Minibinder mutants against a Vibrio fructose phosphotransferase

The target was protein-N(pi)-phosphohistidine--D-fructose phosphotransferase from Vibrio, possibly a single domain of it.

Target sequence: MNIVAVTSCISGVAYTYMAAELLEQHCQQRNINVVIETQGAFGSGFTLHDEDIRNADVAVLIADGDIKGFQRFDNCRQIKTDITHFLRNQLPLLKALDEIKGMPANTVKTV

Starting binder sequence: MSKKLEKAFKKAAKEYAELLIEAQEETQELLEENEDFTEEEPDEKFDETLENYDEAFLKIYAENQ

The predicted pose of the binder on its target:
């Protein structure tokens, strides 16, 4: 299973990096491939390549506001969650990842 | 922001994420082993670790200004 993710936090760039690491460590434990784009106030960071998005089974969007370039994921299965909620409990998102695999390509889940 | 600064942020986030996951796993084990334990109380270990991460992040930022 391949996923792409975006983490974005208007309230604090620190949580953008923490959410990315929490997601990556949980994915590593589950043998899930993940490529993560962090969006923040500092500007220049890694941006998902078109190939990463094309290869992804699911786009995971972890934010407290608008995500730059949201339309890139219009054809992906999507899981959306609030970044503060995700920091305190990753299990609802991880459960959604297990559930969304068998669903239609246009499925959007909010946890 | 320099690549060196971003690498330092990612390193701190990685180390503290490991601690946060460990704290969450310990809480889950207590819930499974103790019928009377509830999640209504604050997770003090989780909260302390997140505060320490926030402080470490700010220190890295200040040192590179």
């Amino acid at each position: 299973m391949n996923i792409v993710a975006v983490t974005s936090c208007i309230s604090g760039v620190a949580y953008t990096y923490m959410a990315a690491e929490l997601l990556e460590q949980h994915c590593q434990q589950r043998n899930i491939n993940v490529v993560i784009e962090t969006q923040g106030a500092f500007g220049s960071g890694f941006t998902l390549h078109d190939e990463d998005i094309r290869n992804a089974d699911v786009a995971v969007l972890i934010a407290d506001g608008d995500i730059k370039g949201f339309q890139r994921f219009d054809n992906c299965r999507q899981i959306k969650t609030d970044i503060t909620h995700f920091l305190r409990n990753q299990l609802p998102l991880l459960k959604a990842l297990d559930e969304i695999k068998g669903m239609p390509a246009n499925t959007v889940k909010t946890v | 922001m320099s690549k060196k600064l971003e690498k330092a942020f990612k390193k701190a986030a990685k180390e503290y994420a490991e601690l946060l996951i460990e704290a969450q796993e310990e809480t889950q084990e207590l819930l499974e082993e103790n019928e009377d334990f509830t999640e209504e109380e604050p997770d003090e270990k989780f909260d302390e670790t997140l505060e320490n991460y926030d402080e470490a992040f700010l220190k890295i930022y200040a040192e590179n200004q």

All structures and outcomes here are computed predictions, and none was checked by experiment.

The first mutant, Y16Q, replaced a tyrosine in the binder's first helix that only grazed target Met18. It underperformed the starting design in silico by a wide margin, and the complex could not be placed reliably. So light a contact hardly explains this, though the ring may have supported the binder's own fold.

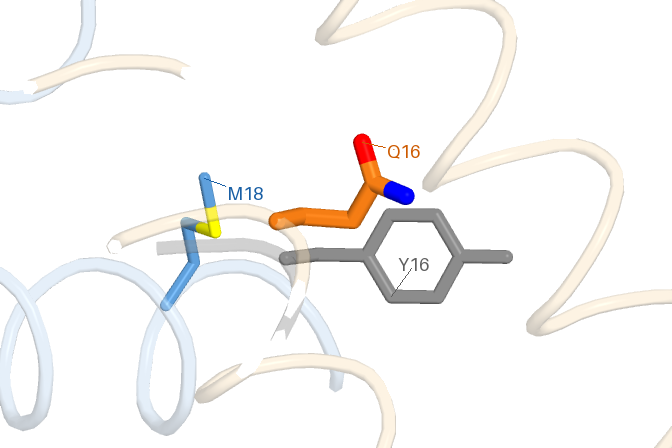
Y16Q beside target Met18, with the old side chain in gray, the new one in orange and the target in blue. Only one of the repeated predictions is pictured each time, with dashes for its possible hydrogen bonds; the text goes by what most predictions agree on, which may be fewer bonds.

M1W/K14V changed binder Met1, which lay against target Phe42, and binder Lys14, which packed on target Glu21 and hydrogen-bonded through its backbone to Gln25. The mutant ranked worse. The tryptophan reached target Val13 and Tyr17 as well as Phe42, and the valine kept the lysine's contacts. Losing a positive charge near Glu21, or putting a beta-branched residue in a helix, may have outweighed the extra packing.

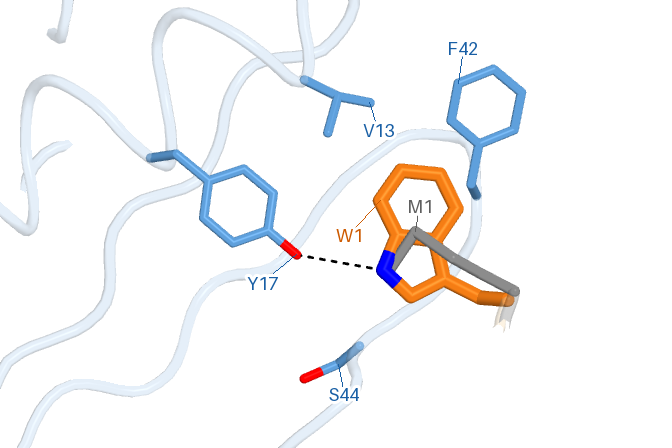
M1W with target Val13, Tyr17, Phe42 and Ser44.

F9S/A17D altered two first-helix residues: Phe9, which rested on target Tyr17, and Ala17, which sat against target Met18, Glu21 and Leu22. The predicted effect was strongly negative, leaving no dependable binding pose. Either mutation could have been responsible, since serine gave up aromatic packing and aspartate brought an acid next to a glutamate and two hydrophobic side chains.

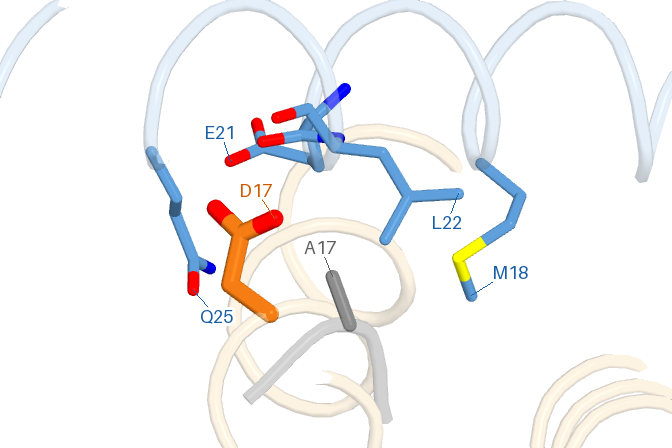
A17D, laid onto the earlier design's pose, with target Met18, Glu21, Leu22 and Gln25.

E6D shortened a first-helix glutamate that packed on target Tyr17. This mutant outperformed the starting design in silico and became the current lead. Asp6 kept the packing and added a hydrogen bond to Tyr17, although binder Leu50 loosened its contact with target Tyr15. The shorter, less flexible side chain probably held its carboxylate at a better distance from the tyrosine.

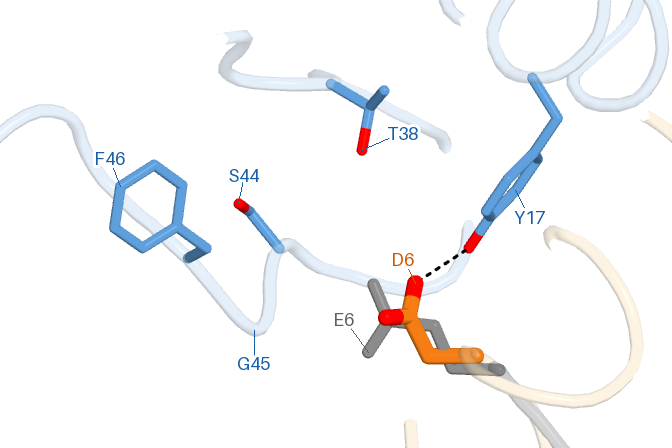
E6D with target Tyr17, Thr38, Ser44, Gly45 and Phe46.

F9Y/A13G came next, at binder residues that both touched target Tyr17, with Ala13 also meeting Glu21. It ranked far worse than the current lead, and its position on the target was uncertain. Glycine could have weakened the helix while removing a packing methyl group, and the tyrosine hydroxyl may have lacked a partner, but the two effects were not separated.

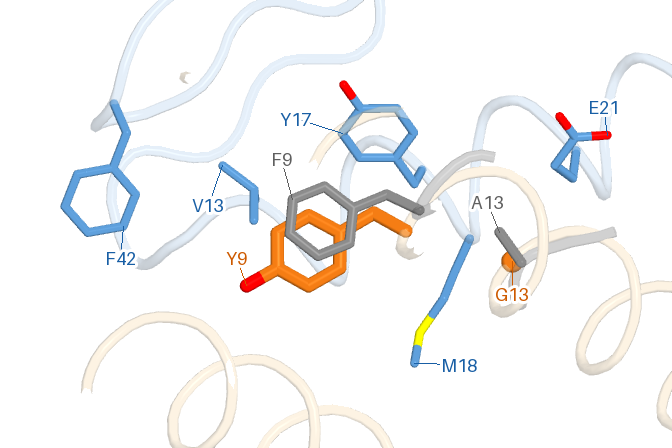
F9Y/A13G with target Val13, Tyr17, Met18, Glu21 and Phe42.

L20M/Y61L involved one residue from each binder helix, Leu20 against target Met18 and Tyr61 against target Phe42. The predicted effect was negative. Both replacements kept those partners, but the binder lost contacts from Met1 to Phe42, Ala17 to Met18 and Gln24 to the Arg88 backbone. New packing by its Asp6 and Leu50 apparently did not compensate for this change in fit.

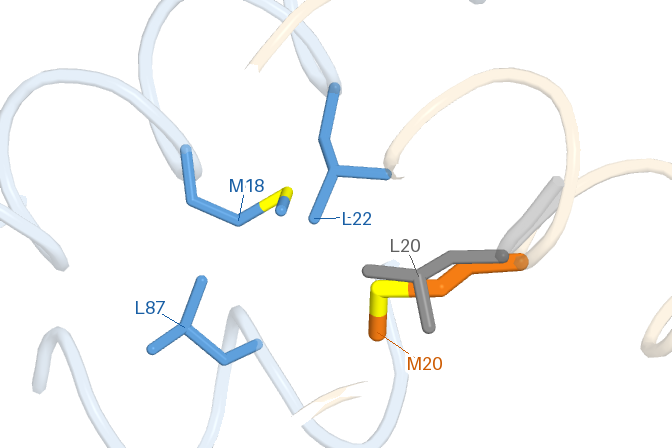
L20M with target Met18, Leu22 and Leu87.

L50F/F57W enlarged two second-helix residues. Leu50 had only brushed target Tyr15, while Phe57 covered target Val13, Ala14 and Tyr17. The mutant underperformed in silico. Phe50 gained packing on target Tyr15 and Leu87, but Trp57 traded Val13 and Tyr17 for Phe42, and binder Met1 and Ala17 each lost contact with a partner. The added bulk may have shifted how the helices sat on the target.

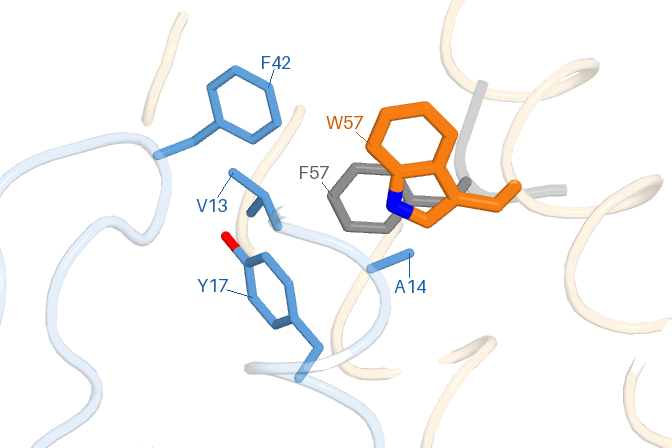
F57W with target Val13, Ala14, Tyr17 and Phe42.

A13H/L20I replaced binder Ala13, next to target Tyr17 and Glu21, and binder Leu20, next to target Met18. It ranked much worse, with no trustworthy model of the complex. Histidine may have been too large for a site where the helix ran close to the target, although isoleucine's different branching could also have disturbed the packing.

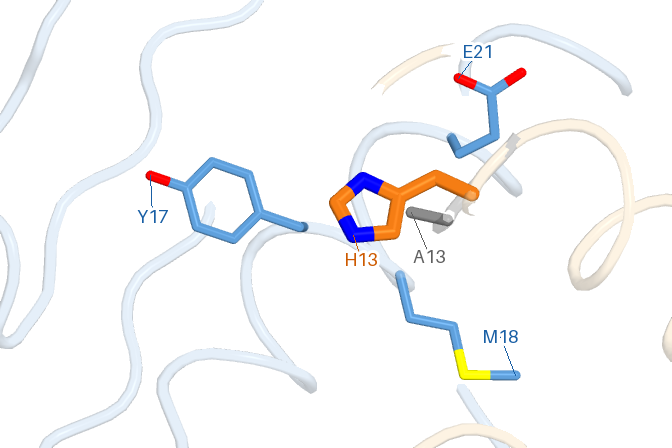
A13H with target Tyr17, Met18 and Glu21.

In M1K/K10Q, the binder residues replaced had touched target Phe42 and Tyr17, respectively. The predicted effect was neutral, so the current lead stayed. Gln10 still packed on Tyr17, which suggested that this contact did not need a charge. Lys1 had no stable partner, but binder Leu5 came against Phe42 and may have covered for the methionine.

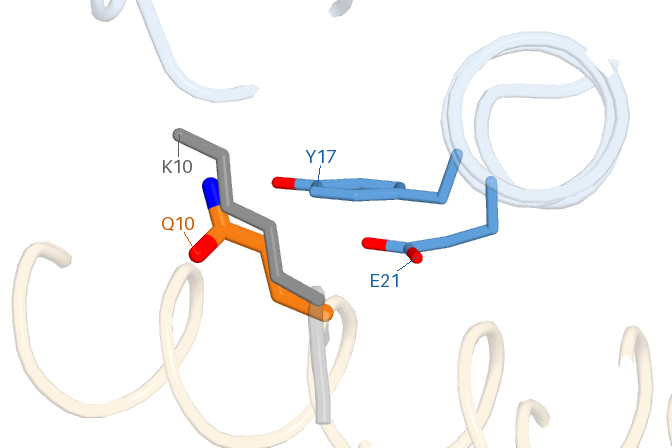
K10Q with target Tyr17 and Glu21.

P42A/L50M changed second-helix Pro42, which had no lasting target contact, and Leu50, which was barely within reach of target Tyr15. The mutant outperformed the current lead in silico by a wide margin and took its place, carrying E6D with it. Met50 packed on target Ala14, Tyr15 and Met18, while Ala42 just grazed target Arg88. The first helix also adjusted: binder Phe9 gained target Val13, and binder Ala13 exchanged Glu21 for Met18, although Lys14 lost its backbone bond to Gln25. Flexible methionine plausibly filled the hydrophobic patch better, and removing proline may have regularized the helix. Neither was tried alone, so the credit belonged to the pair.

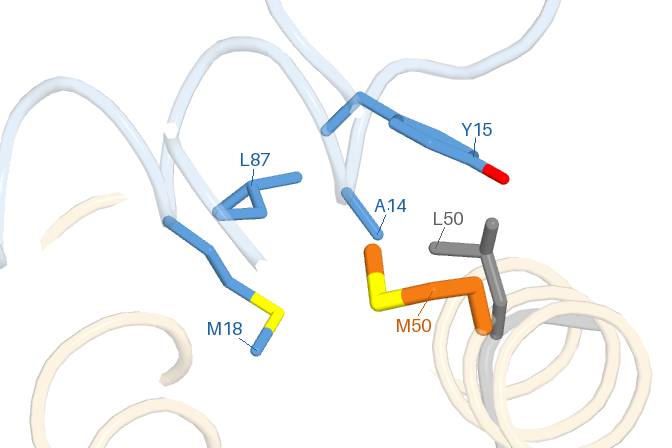
L50M, with the old binder laid onto the new pose, beside target Ala14, Tyr15, Met18 and Leu87.

K10R swapped one basic residue for another where the binder packed on target Tyr17. It ranked worse than the new lead. Arg10 kept that packing without adding a bond, and binder Leu20 lost touch with target Leu87. The local contacts offered no clear explanation.

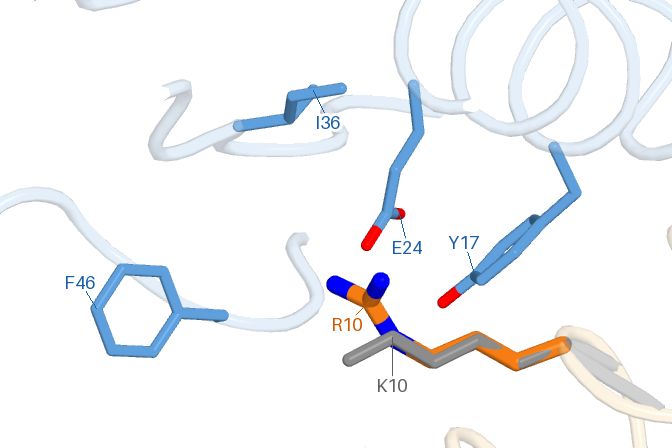
K10R with target Tyr17, Glu24, Ile36 and Phe46.

K10R/L58D paired the same mutation beside target Tyr17 with one at second-helix Leu58, which in the current lead packed on target Phe42. The predicted effect was negative. Arg10 stayed on Tyr17, Asp58 found no consistent partner, and several first-helix contacts reverted to their earlier pattern. A carboxylate would be a poor match for a phenyl ring, but K10R had underperformed by itself, so the cost of L58D remained unclear.

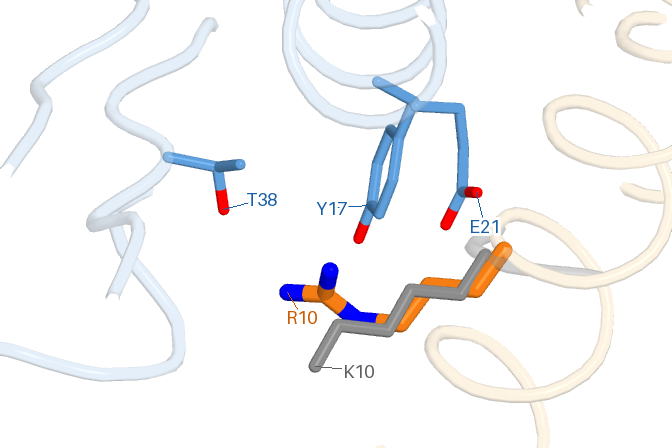
K10R, in the double mutant, with target Tyr17, Glu21 and Thr38.

Y16I returned to binder Tyr16, which by now packed on target Met18. This mutant underperformed in silico. Ile16 still met Met18 and binder Gln24 gained a hydrogen bond to target Arg88, but binder Ala17, Leu20 and Met50 lost packing on target Leu22, Leu87 and Met18, respectively. Together with Y16Q, this suggested that the ring helped organize its neighbors, and that an aliphatic residue could do so only in part.

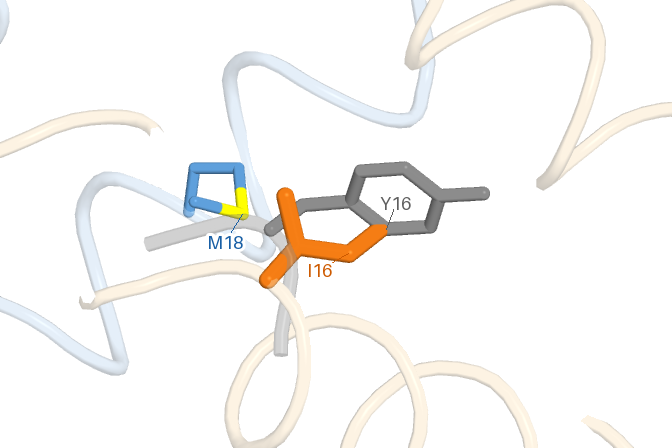
Y16I with target Met18.

M1S shrank the binder's N-terminal methionine, then in contact with target Phe42 and Ser44. The mutant ranked worse. Ser1 held no persistent contact, so lost packing was the likely cause. M1K/K10Q had tolerated a similar loss, but in an earlier lead and with binder Leu5 stepping in.

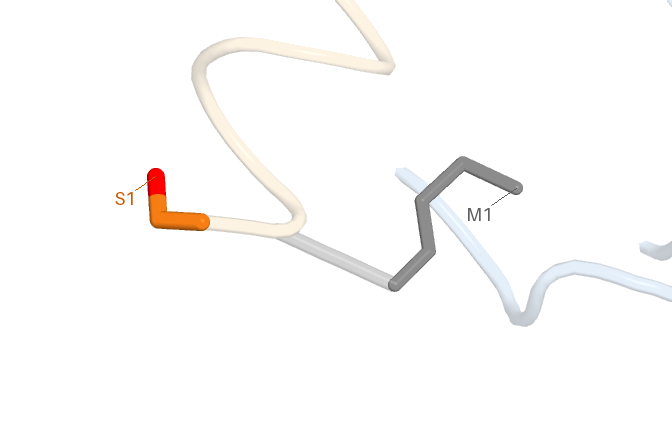
M1S, with the old binder laid onto the new pose and no target residue close enough to be drawn.

K10F/A17Q replaced binder Lys10, on target Tyr17, and binder Ala17, on target Glu21 and Leu22. The predicted effect was markedly negative. Phe10 added target Ala20 to its contacts, Gln17 shifted from Glu21 to Gln25 while keeping Leu22, and binder Lys14 lost its salt bridge with Glu21. As with F9S/A17D, a larger polar residue at binder position 17 may have crowded a close approach, though the phenylalanine could share the blame.

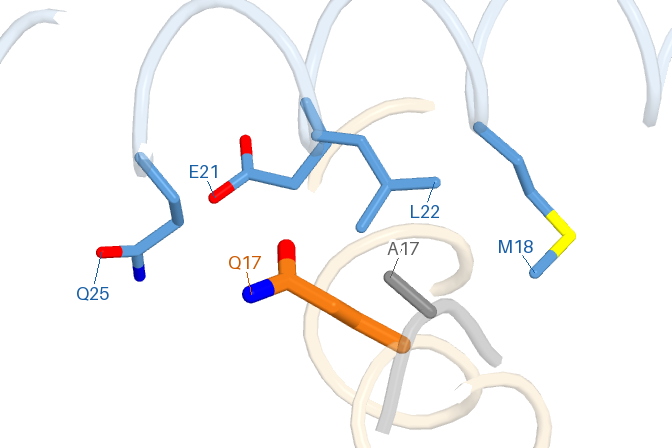
A17Q with target Met18, Glu21, Leu22 and Gln25.

D6E/F9Y restored glutamate where binder Asp6 hydrogen-bonded to target Tyr17, and added a hydroxyl to binder Phe9, which packed on target Val13, Tyr17 and Phe42. It ranked far below the current lead. Glu6 lost the hydrogen bond and hardly reached Tyr17, Tyr9 kept only Tyr17, and the salt bridge from binder Lys14 disappeared. Undoing E6D probably explained part of the drop, and the hydroxyl may have been unwelcome between Val13 and Phe42.

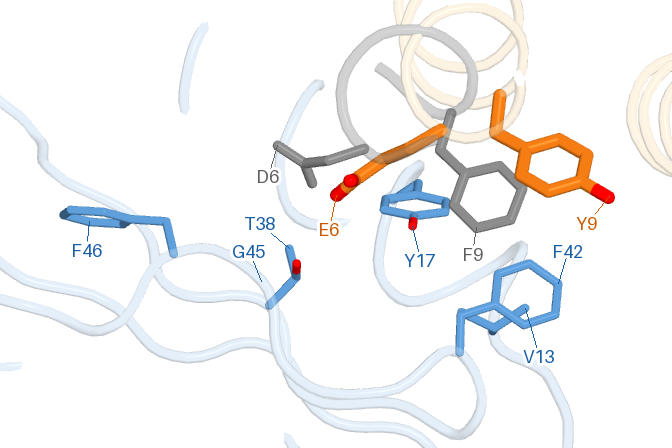
D6E/F9Y with target Val13, Tyr17, Thr38, Phe42, Gly45 and Phe46.

A13K/K14Y changed binder Ala13, which lay against target Tyr17 and Met18, and binder Lys14, which formed the salt bridge with target Glu21. The mutant underperformed badly in silico. Lys13 made its own salt bridges with target Glu21 and Glu24, but Tyr14 only skimmed Glu21 and Gln25. Binder Met1 lost its contacts and Asp6 its hydrogen bond, so the new charge pairs may have come at the price of displacing the helix.

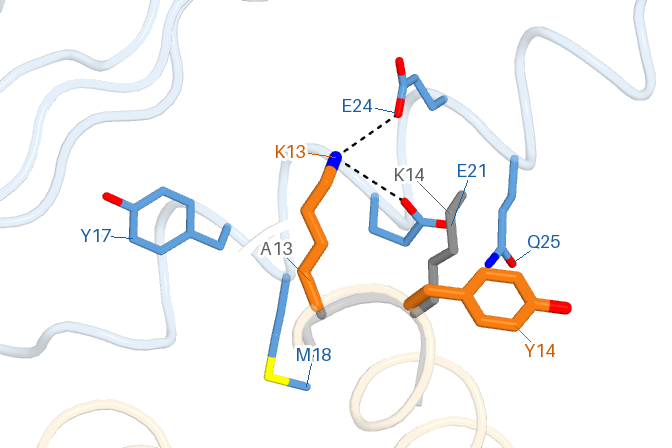
A13K/K14Y with target Tyr17, Met18, Glu21, Glu24 and Gln25.

M50W put a large ring in place of the binder methionine that packed on target Ala14, Tyr15 and Met18. It ranked worse. Trp50 traded Ala14 for Leu87, and the first helix lost the contacts gained with P42A/L50M, including Phe9 with target Val13. Like phenylalanine earlier, the rigid ring reached Leu87 but not Ala14, suggesting that this site suited a slimmer, flexible chain.

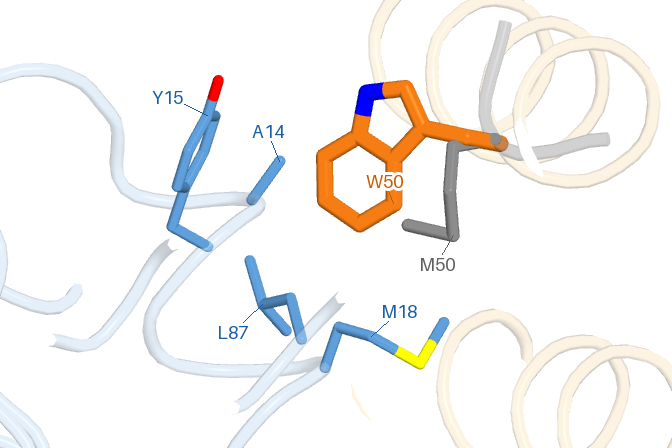
M50W, with the old binder laid onto the new pose, beside target Ala14, Tyr15, Met18 and Leu87.

The best design overall was therefore E6D/P42A/L50M, which ranked far better than the start and had a confidently predicted interface.

Final binder sequence: MSKKLDKAFKKAAKEYAELLIEAQEETQELLEENEDFTEEEADEKFDETMENYDEAFLKIYAENQ

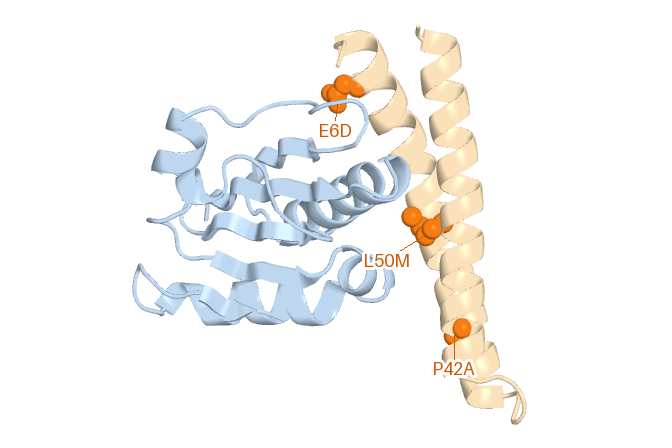
The whole final complex, with the target in pale blue, the binder in pale orange and the side chains that differ from the start as orange spheres.

The predictions favored a closely fitted, mostly hydrophobic face over target Val13, Ala14, Tyr15, Tyr17, Met18 and Phe42. On the binder, that meant aromatic rings at Phe9, Tyr16 and Phe57, a flexible Met50, and Met1, Leu58 and Tyr61 around target Phe42. Small alanines at 13 and 17 appeared to let the first helix lie close, although both were changed only in double mutants. Binder Leu20, Ile21 and Phe46 extended the packing toward target Leu22 and Leu87.

Among polar contacts, the predictions favored a short acid at binder position 6 to hydrogen-bond with target Tyr17. The best model also paired binder Lys14 with target Glu21, Asp43 with Arg88, and Asp54 with the backbone of Val13 and Ala14, though none of these was tested in isolation. The mutations to avoid, on this computed evidence, were polar replacements at binder positions 9 and 16, glycine or larger residues at 13, larger residues at 17, arginine at 10, serine at 1 and bulky rings at 50. Extra local contacts were repeatedly not enough when packing elsewhere was lost.